The target was an ArsR family transcriptional regulator from Actinomycetes.

Target sequence: MPVAGPDSVPETGQQTSGVSREAESPGATSETTEHHVHSPERTVSQPAPRYDTQTLSEAGELLRALAAPVRISIVLQLRAAERCVHELVDALGVTQPLISQHLRVLKSAGVVRGQRHGREVVYRLSDEHLAHIVVDAVAHAEETSEAAPHGTRTESANTLAQHSRHRQETA

Starting binder sequence: DPEDELEELLDILWYFYYEINKELKKASGKIKKEIQELKKRFEDFLDNSPEKYWAKGERKFKKELKKILAQ

All structures and binding outcomes described here were predicted by computation, and none was measured.

## Step 1: Ile12 and Tyr18

The binder's first helix received valine in place of Ile12 and lysine in place of Tyr18. Ile12 had grazed the target's Gln96, while Tyr18 had rested against its His86 and hydrogen-bonded to its Asp90. The variant was inferior to the starting design by the score and was set aside. It could not be placed reliably on the target. Losing the tyrosine's contacts was the likelier cause, although the swaps were not separated.

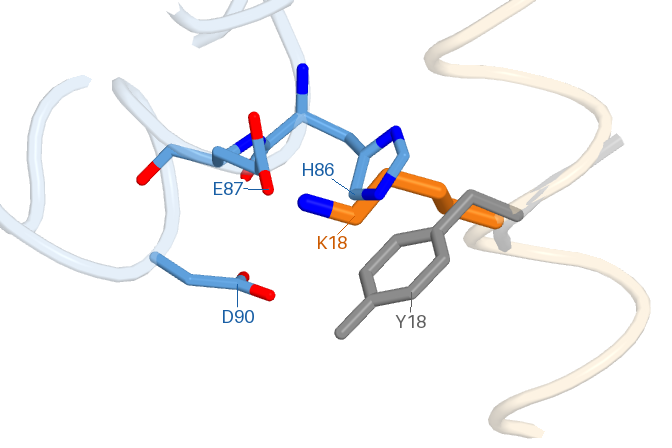
Lysine in place of Tyr18, overlaid on the earlier pose near His86 and Asp90, with the old side chain gray, the new one orange and target residues blue. The close-ups each come from a single predicted structure, whose polar contacts are dashed; the description keeps to bonds found in a majority of the models.

## Step 2: Glu7 and Leu10

The same helix took valine in place of Glu7 and alanine in place of Leu10. Glu7 had formed a salt bridge with the target's Lys107 and touched Gly114 and Val121; Leu10 had lain against Arg116 and Val121. By the score, this pair was inferior to the start. Again no dependable pose emerged, perhaps because a charge pair and hydrophobic packing had been removed together.

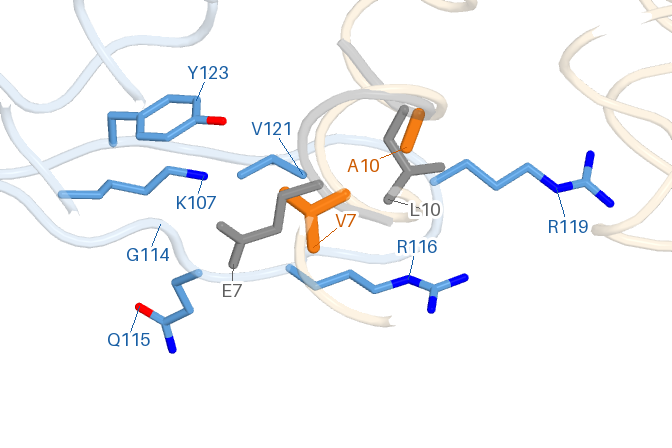
Valine and alanine in place of Glu7 and Leu10, overlaid on the earlier pose near target Lys107, Arg116 and Val121.

## Step 3: Trp14

Serine went in place of Trp14, a first-helix residue that had leaned on the target's Arg119 and Glu120. The result was far superior by the score and became the current lead. Ser14 kept only the contact with Glu120. The bulky indole ring had probably crowded this part of the target.

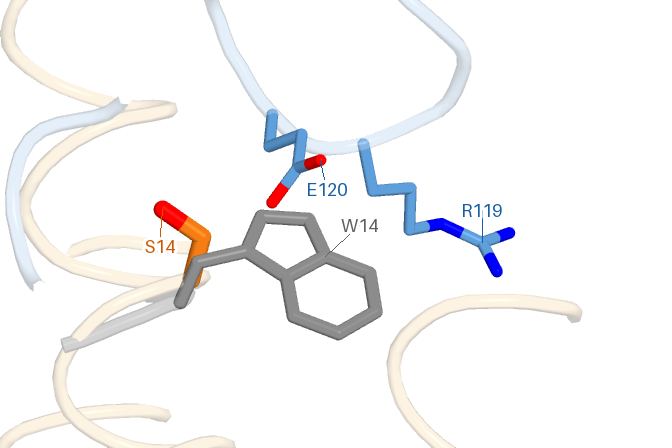
Serine in place of Trp14, beside target Arg119 and Glu120.

## Step 4: Leu10 and Tyr15

The first helix received glycine in place of Leu10 and asparagine in place of Tyr15. The leucine had covered the target's Arg116 and Val121, and the tyrosine its His86, Val89 and Gln96. The score rated the variant far inferior to the current lead. The binder sat in a different pose, with Gly10 brushing the target's Leu98, Gln101 and His102 and Asn15 lacking a stable partner. Two packing anchors had apparently been lost, and glycine also tends to destabilize helices.

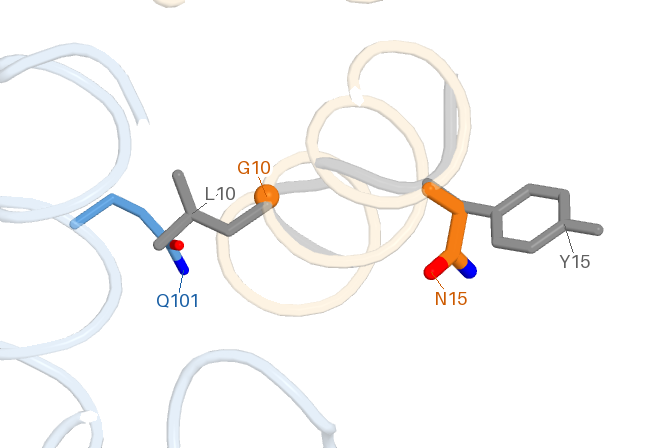
Glycine and asparagine in place of Leu10 and Tyr15, with the old binder overlaid on the new pose near target Gln101.

## Step 5: Glu7

Arginine was put in place of Glu7, the first-helix partner of the target's Lys107, Gly114 and Val121. This design proved far inferior by the score. The binder relocated, and Arg7 paired with the target's Glu61 and touched Arg71, Val105 and the like-charged Arg64. Repulsion from Lys107 plausibly disfavored the original site.

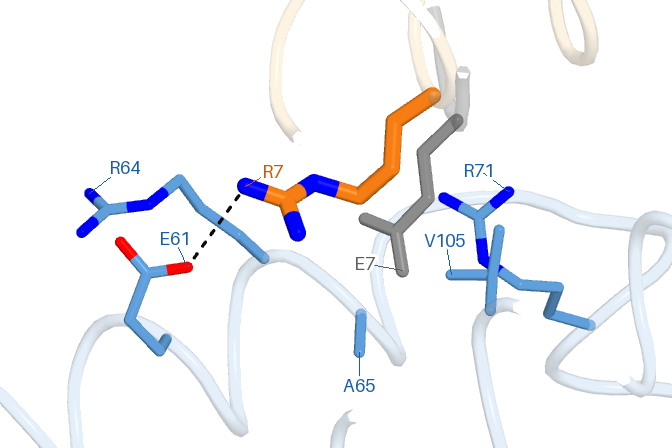
Arginine in place of Glu7, with the old binder overlaid on the new pose near target Glu61, Arg64 and Arg71.

## Step 6: Tyr18 and Asp47

This step combined arginine in place of Tyr18, in the first helix, with glutamine in place of Asp47, in the second. Tyr18 had engaged the target's His86 and Asp90, and Asp47 had made a salt bridge with its Arg119. The combination was far inferior by the score. In a new pose, Arg18 skimmed the target's Val70, Ser73, Leu92 and Val94, and Gln47 met Pro97. Either the missing ring or the missing charge could have dislodged the binder.

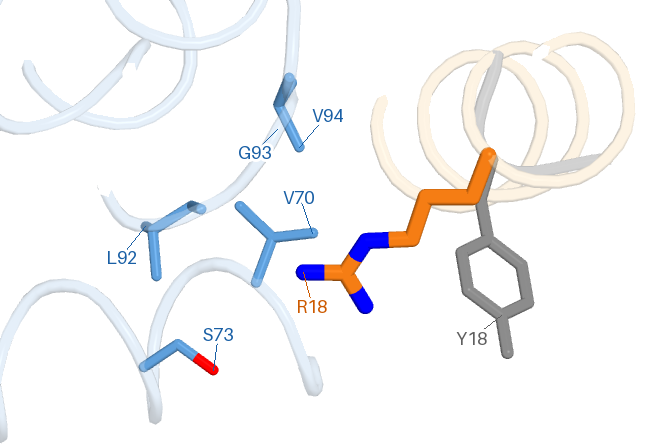
Arginine in place of Tyr18, with the old binder overlaid on the new pose near target Val70, Ser73, Leu92 and Val94.

## Step 7: Ile12 and Leu13

The first helix took alanine in place of Ile12, which had grazed the target's Gln96, and isoleucine in place of Leu13, which had no lasting target contact. Far superior by the score, this variant became the current lead.

Ala12 still brushed Gln96, and Ile13 just reached the target's Arg119. Elsewhere, the binder's Asp4, Asp11 and Trp54 gained packing against the target's Arg104, Ser100 and Arg119, respectively, while Glu7 left Gly114. The swaps may have subtly reseated the helices, but neither could be credited alone.

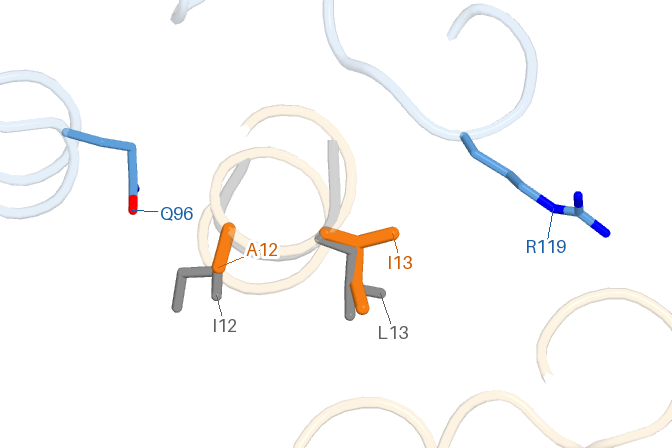
Alanine and isoleucine in place of Ile12 and Leu13, near target Gln96 and Arg119.

## Step 8: Ser14 and Tyr18

Asparagine went in place of Ser14 and histidine in place of Tyr18. These first-helix residues had touched the target's Glu120 and its His86 and Asp90, respectively. The score judged the pair far inferior to the current lead.

Asn14 hydrogen-bonded to His86 and Glu120, and His18 kept the His86 packing and Asp90 hydrogen bond. However, the binder's Asp11 lost its packing on Ser100, and both Trp54's packing and Leu46's backbone hydrogen bond to Arg119 disappeared. The local gains may have disturbed the wider fit.

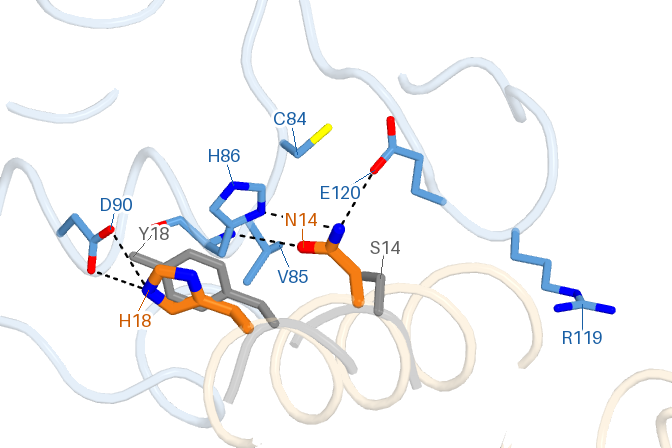
Asparagine and histidine in place of Ser14 and Tyr18, near target His86, Asp90 and Glu120.

## Step 9: Glu3 and Asp47

The binder received aspartate in place of Glu3, near the start of its first helix, and glutamine in place of Asp47. These had formed salt bridges with the target's Lys107 and Arg119, respectively. A far inferior design resulted, by the score. The pose shifted, leaving Asp3 unpartnered and Gln47 against the target's Pro97. The Glu8 bridge to Arg104 and the Leu46 backbone bond to Arg119 also broke. Since Gln47 had accompanied displacement in step 6 too, it was the stronger suspect.

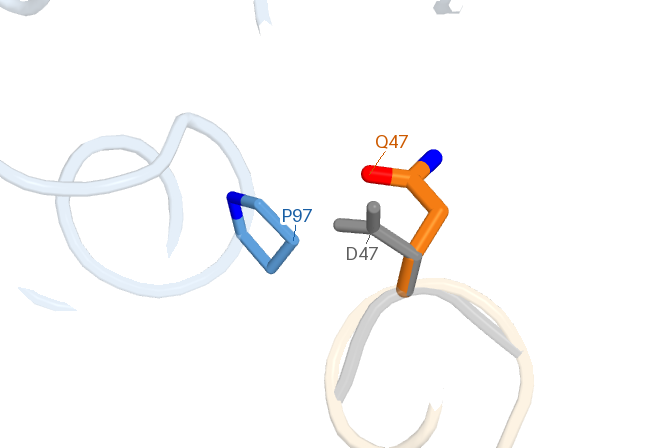
Glutamine in place of Asp47, with the old binder overlaid on the new pose near target Pro97.

## Step 10: Glu8

Glutamine was tried in place of Glu8, which had packed and formed a salt bridge with the target's Arg104 from the first helix. The score was essentially unchanged, and the current lead stayed. Gln8 preserved the packing without the charge, suggesting that this bridge contributed little.

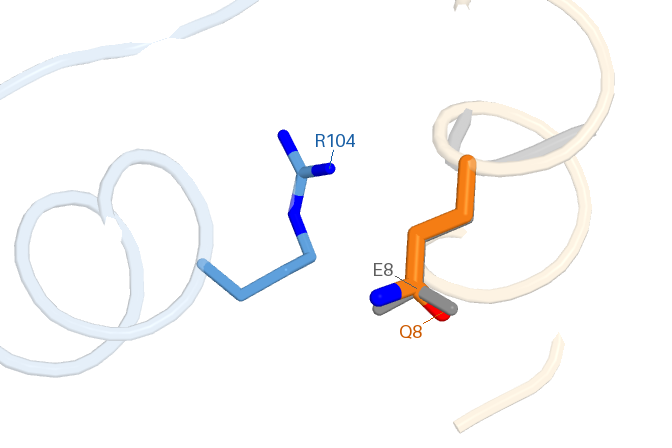
Glutamine in place of Glu8, beside target Arg104.

## Step 11: Glu3 and Glu51

Valine went in place of Glu3, and serine in place of Glu51 in the third helix. The glutamates had paired with the target's Lys107 and Arg116, respectively. By the score the variant was inferior. Neither new residue held a target contact, so either lost bridge might have been responsible.

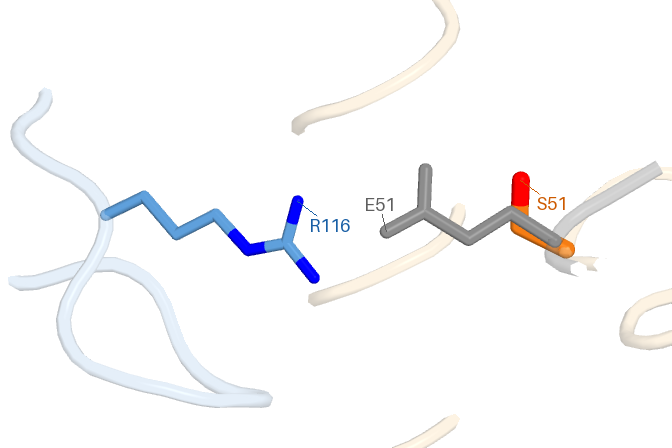
Serine in place of Glu51, near target Arg116.

## Step 12: Ala12

The first helix took leucine in place of Ala12, which had only grazed the target's Gln96. The variant scored about level with the current lead and was not kept. Leu12 touched Gln96 just as lightly, while the binder's Asp11 lost its packing on Ser100. This peripheral position seemed to tolerate extra bulk.

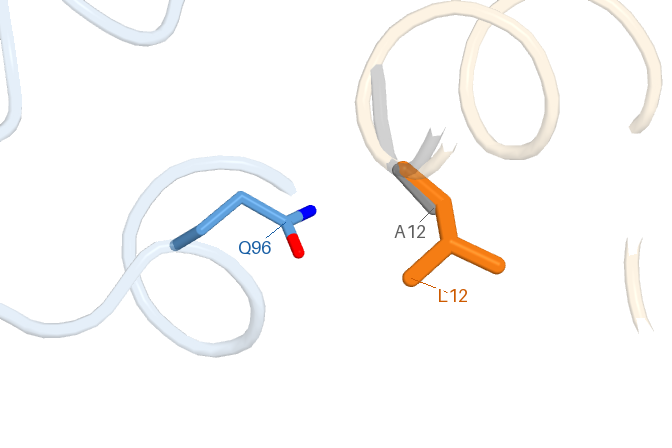
Leucine in place of Ala12, beside target Gln96.

## Step 13: Glu3 and Ile13

Tryptophan in place of Glu3 was combined with leucine in place of Ile13. The old first-helix residues had bridged to the target's Lys107 and brushed its Arg119, respectively. The outcome was far inferior by the score. Neither replacement made a steady target contact. Restoring Leu13 may have undone the gain of step 7, but an exposed tryptophan could also have been costly.

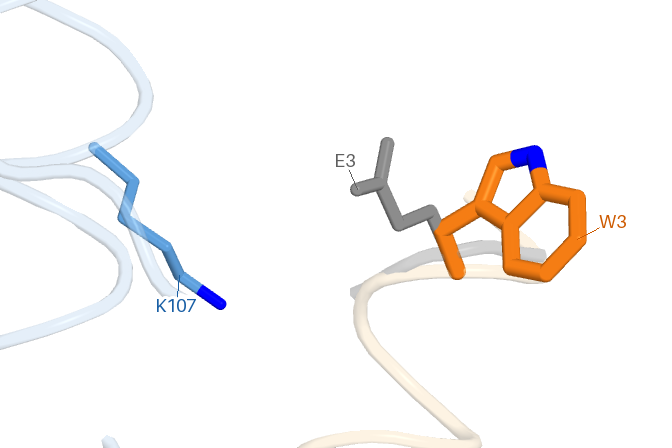
Tryptophan in place of Glu3, near target Lys107.

## Step 14: Ser14

Histidine was put in place of Ser14, the first-helix neighbor of the target's Glu120. The score ranked it far inferior to the current lead. His14 packed and hydrogen-bonded with both His86 and Glu120 of the target, while the binder's Asp11 lost its packing on Ser100. With the tryptophan and asparagine results, this suggested that small size mattered more here than added contacts.

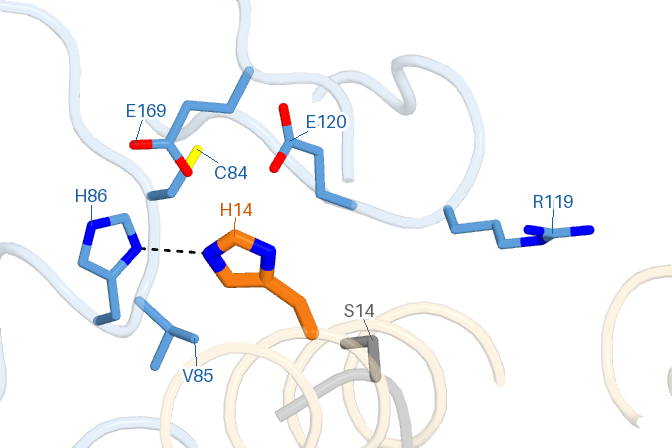
Histidine in place of Ser14, near target His86 and Glu120.

## Step 15: Glu3

Glutamine went in place of Glu3, the first-helix partner of the target's Lys107. The two designs were comparable by the score, so the current lead remained. Gln3 had no stable target contact. The bridge appeared dispensable, perhaps because the binder's Asp4 and Glu7 also served Lys107.

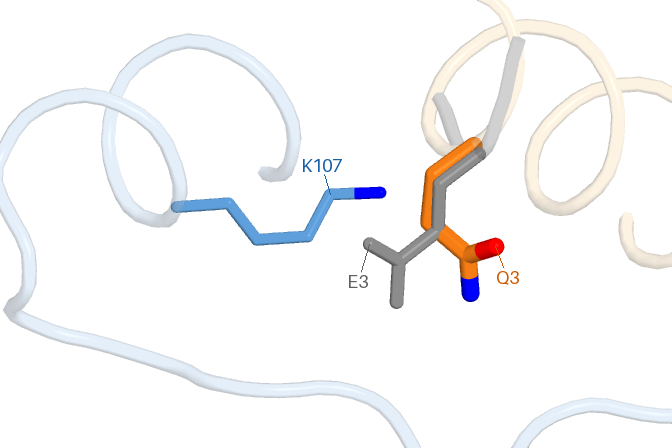
Glutamine in place of Glu3, near target Lys107.

## Step 16: Leu46

The second helix received phenylalanine in place of Leu46, which had packed against the target's Arg119 and hydrogen-bonded to it through the backbone. This swap was far inferior by the score. Phe46 retained the packing but lost the hydrogen bond. The larger, rigid ring probably disturbed the geometry around the arginine.

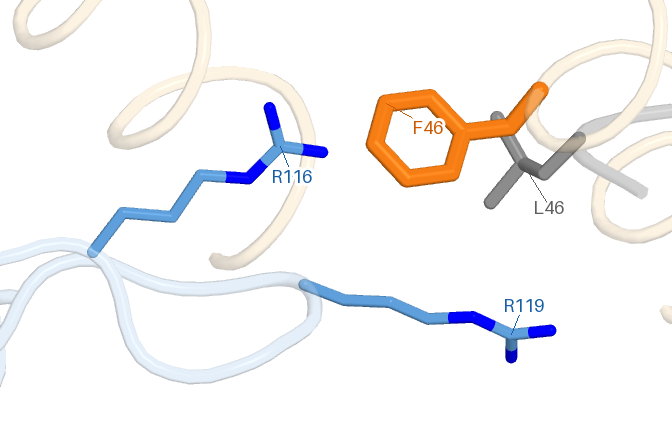
Phenylalanine in place of Leu46, near target Arg116 and Arg119.

## Step 17: Glu51

Leucine was tried in place of Glu51, the third helix's salt-bridge partner for the target's Arg116. It came out inferior by the score. Leu51 made only glancing contact with the arginine. The negative charge seemed to matter, which pointed to Ser51 as the likely liability in step 11.

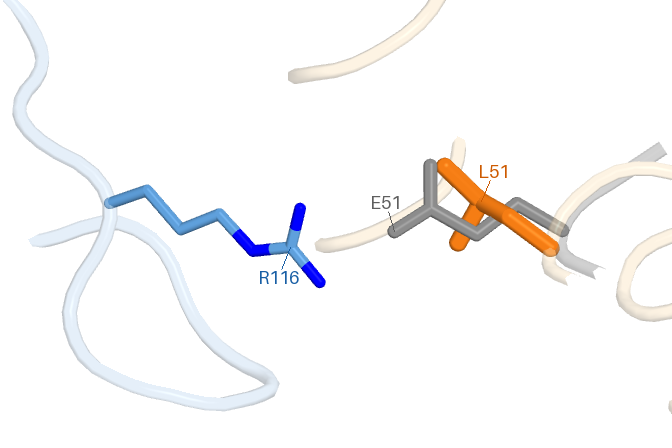
Leucine in place of Glu51, beside target Arg116.

## Step 18: Glu3 and Ile13

The first helix took alanine in place of Glu3 and valine in place of Ile13, residues that had paired with the target's Lys107 and grazed its Arg119, respectively. The score showed no real difference, and the current lead was retained. Neither new residue touched the target steadily. Valine, like isoleucine, branches at its beta carbon, so shape may have mattered more at position 13 than contact.

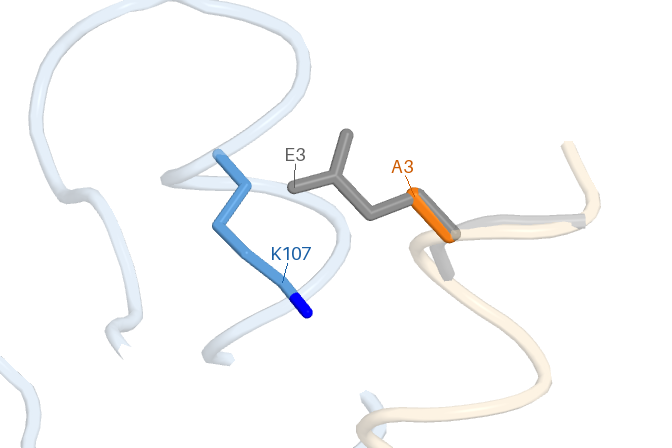
Alanine in place of Glu3, near target Lys107.

## The resulting design

The best design was that of step 7, carrying alanine in place of Ile12, isoleucine in place of Leu13 and serine in place of Trp14. It was far superior to the start by the score, and its interface was predicted with confidence.

Final binder sequence: DPEDELEELLDAISYFYYEINKELKKASGKIKKEIQELKKRFEDFLDNSPEKYWAKGERKFKKELKKILAQ

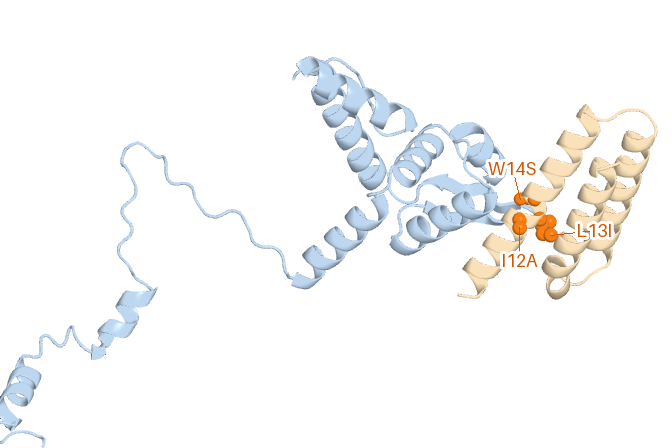
The final complex, with the target pale blue, the binder pale orange and side chains that differ from the start as orange spheres.

## What the target favors

The predictions favored acidic binder residues facing the target's basic ones: Glu7 at Lys107, Glu51 at Arg116 and, less directly shown, Asp47 at Arg119. The charges of Glu3 and Glu8 were individually expendable. The binder's Asp11, never varied, hydrogen-bonded to the target's Ser100 and Tyr123.

Modelled packing came from the binder's Leu10 against the target's Val121 and Arg116, Tyr15 against His86 and Val89, and Tyr18 against His86 and Asp90. Keeping this leucine and these aromatic rings looked prudent, although they were changed only in paired swaps. Around the target's Arg119, the predictions favored leucine at binder position 46, alongside the untested Trp54.

Binder position 14 did best with a small serine, position 13 appeared to prefer isoleucine or valine, and position 12 accepted alanine or leucine. The predictions argued against larger side chains at 14 and 46, a positive charge at 7, and removing the acids at 47 and 51.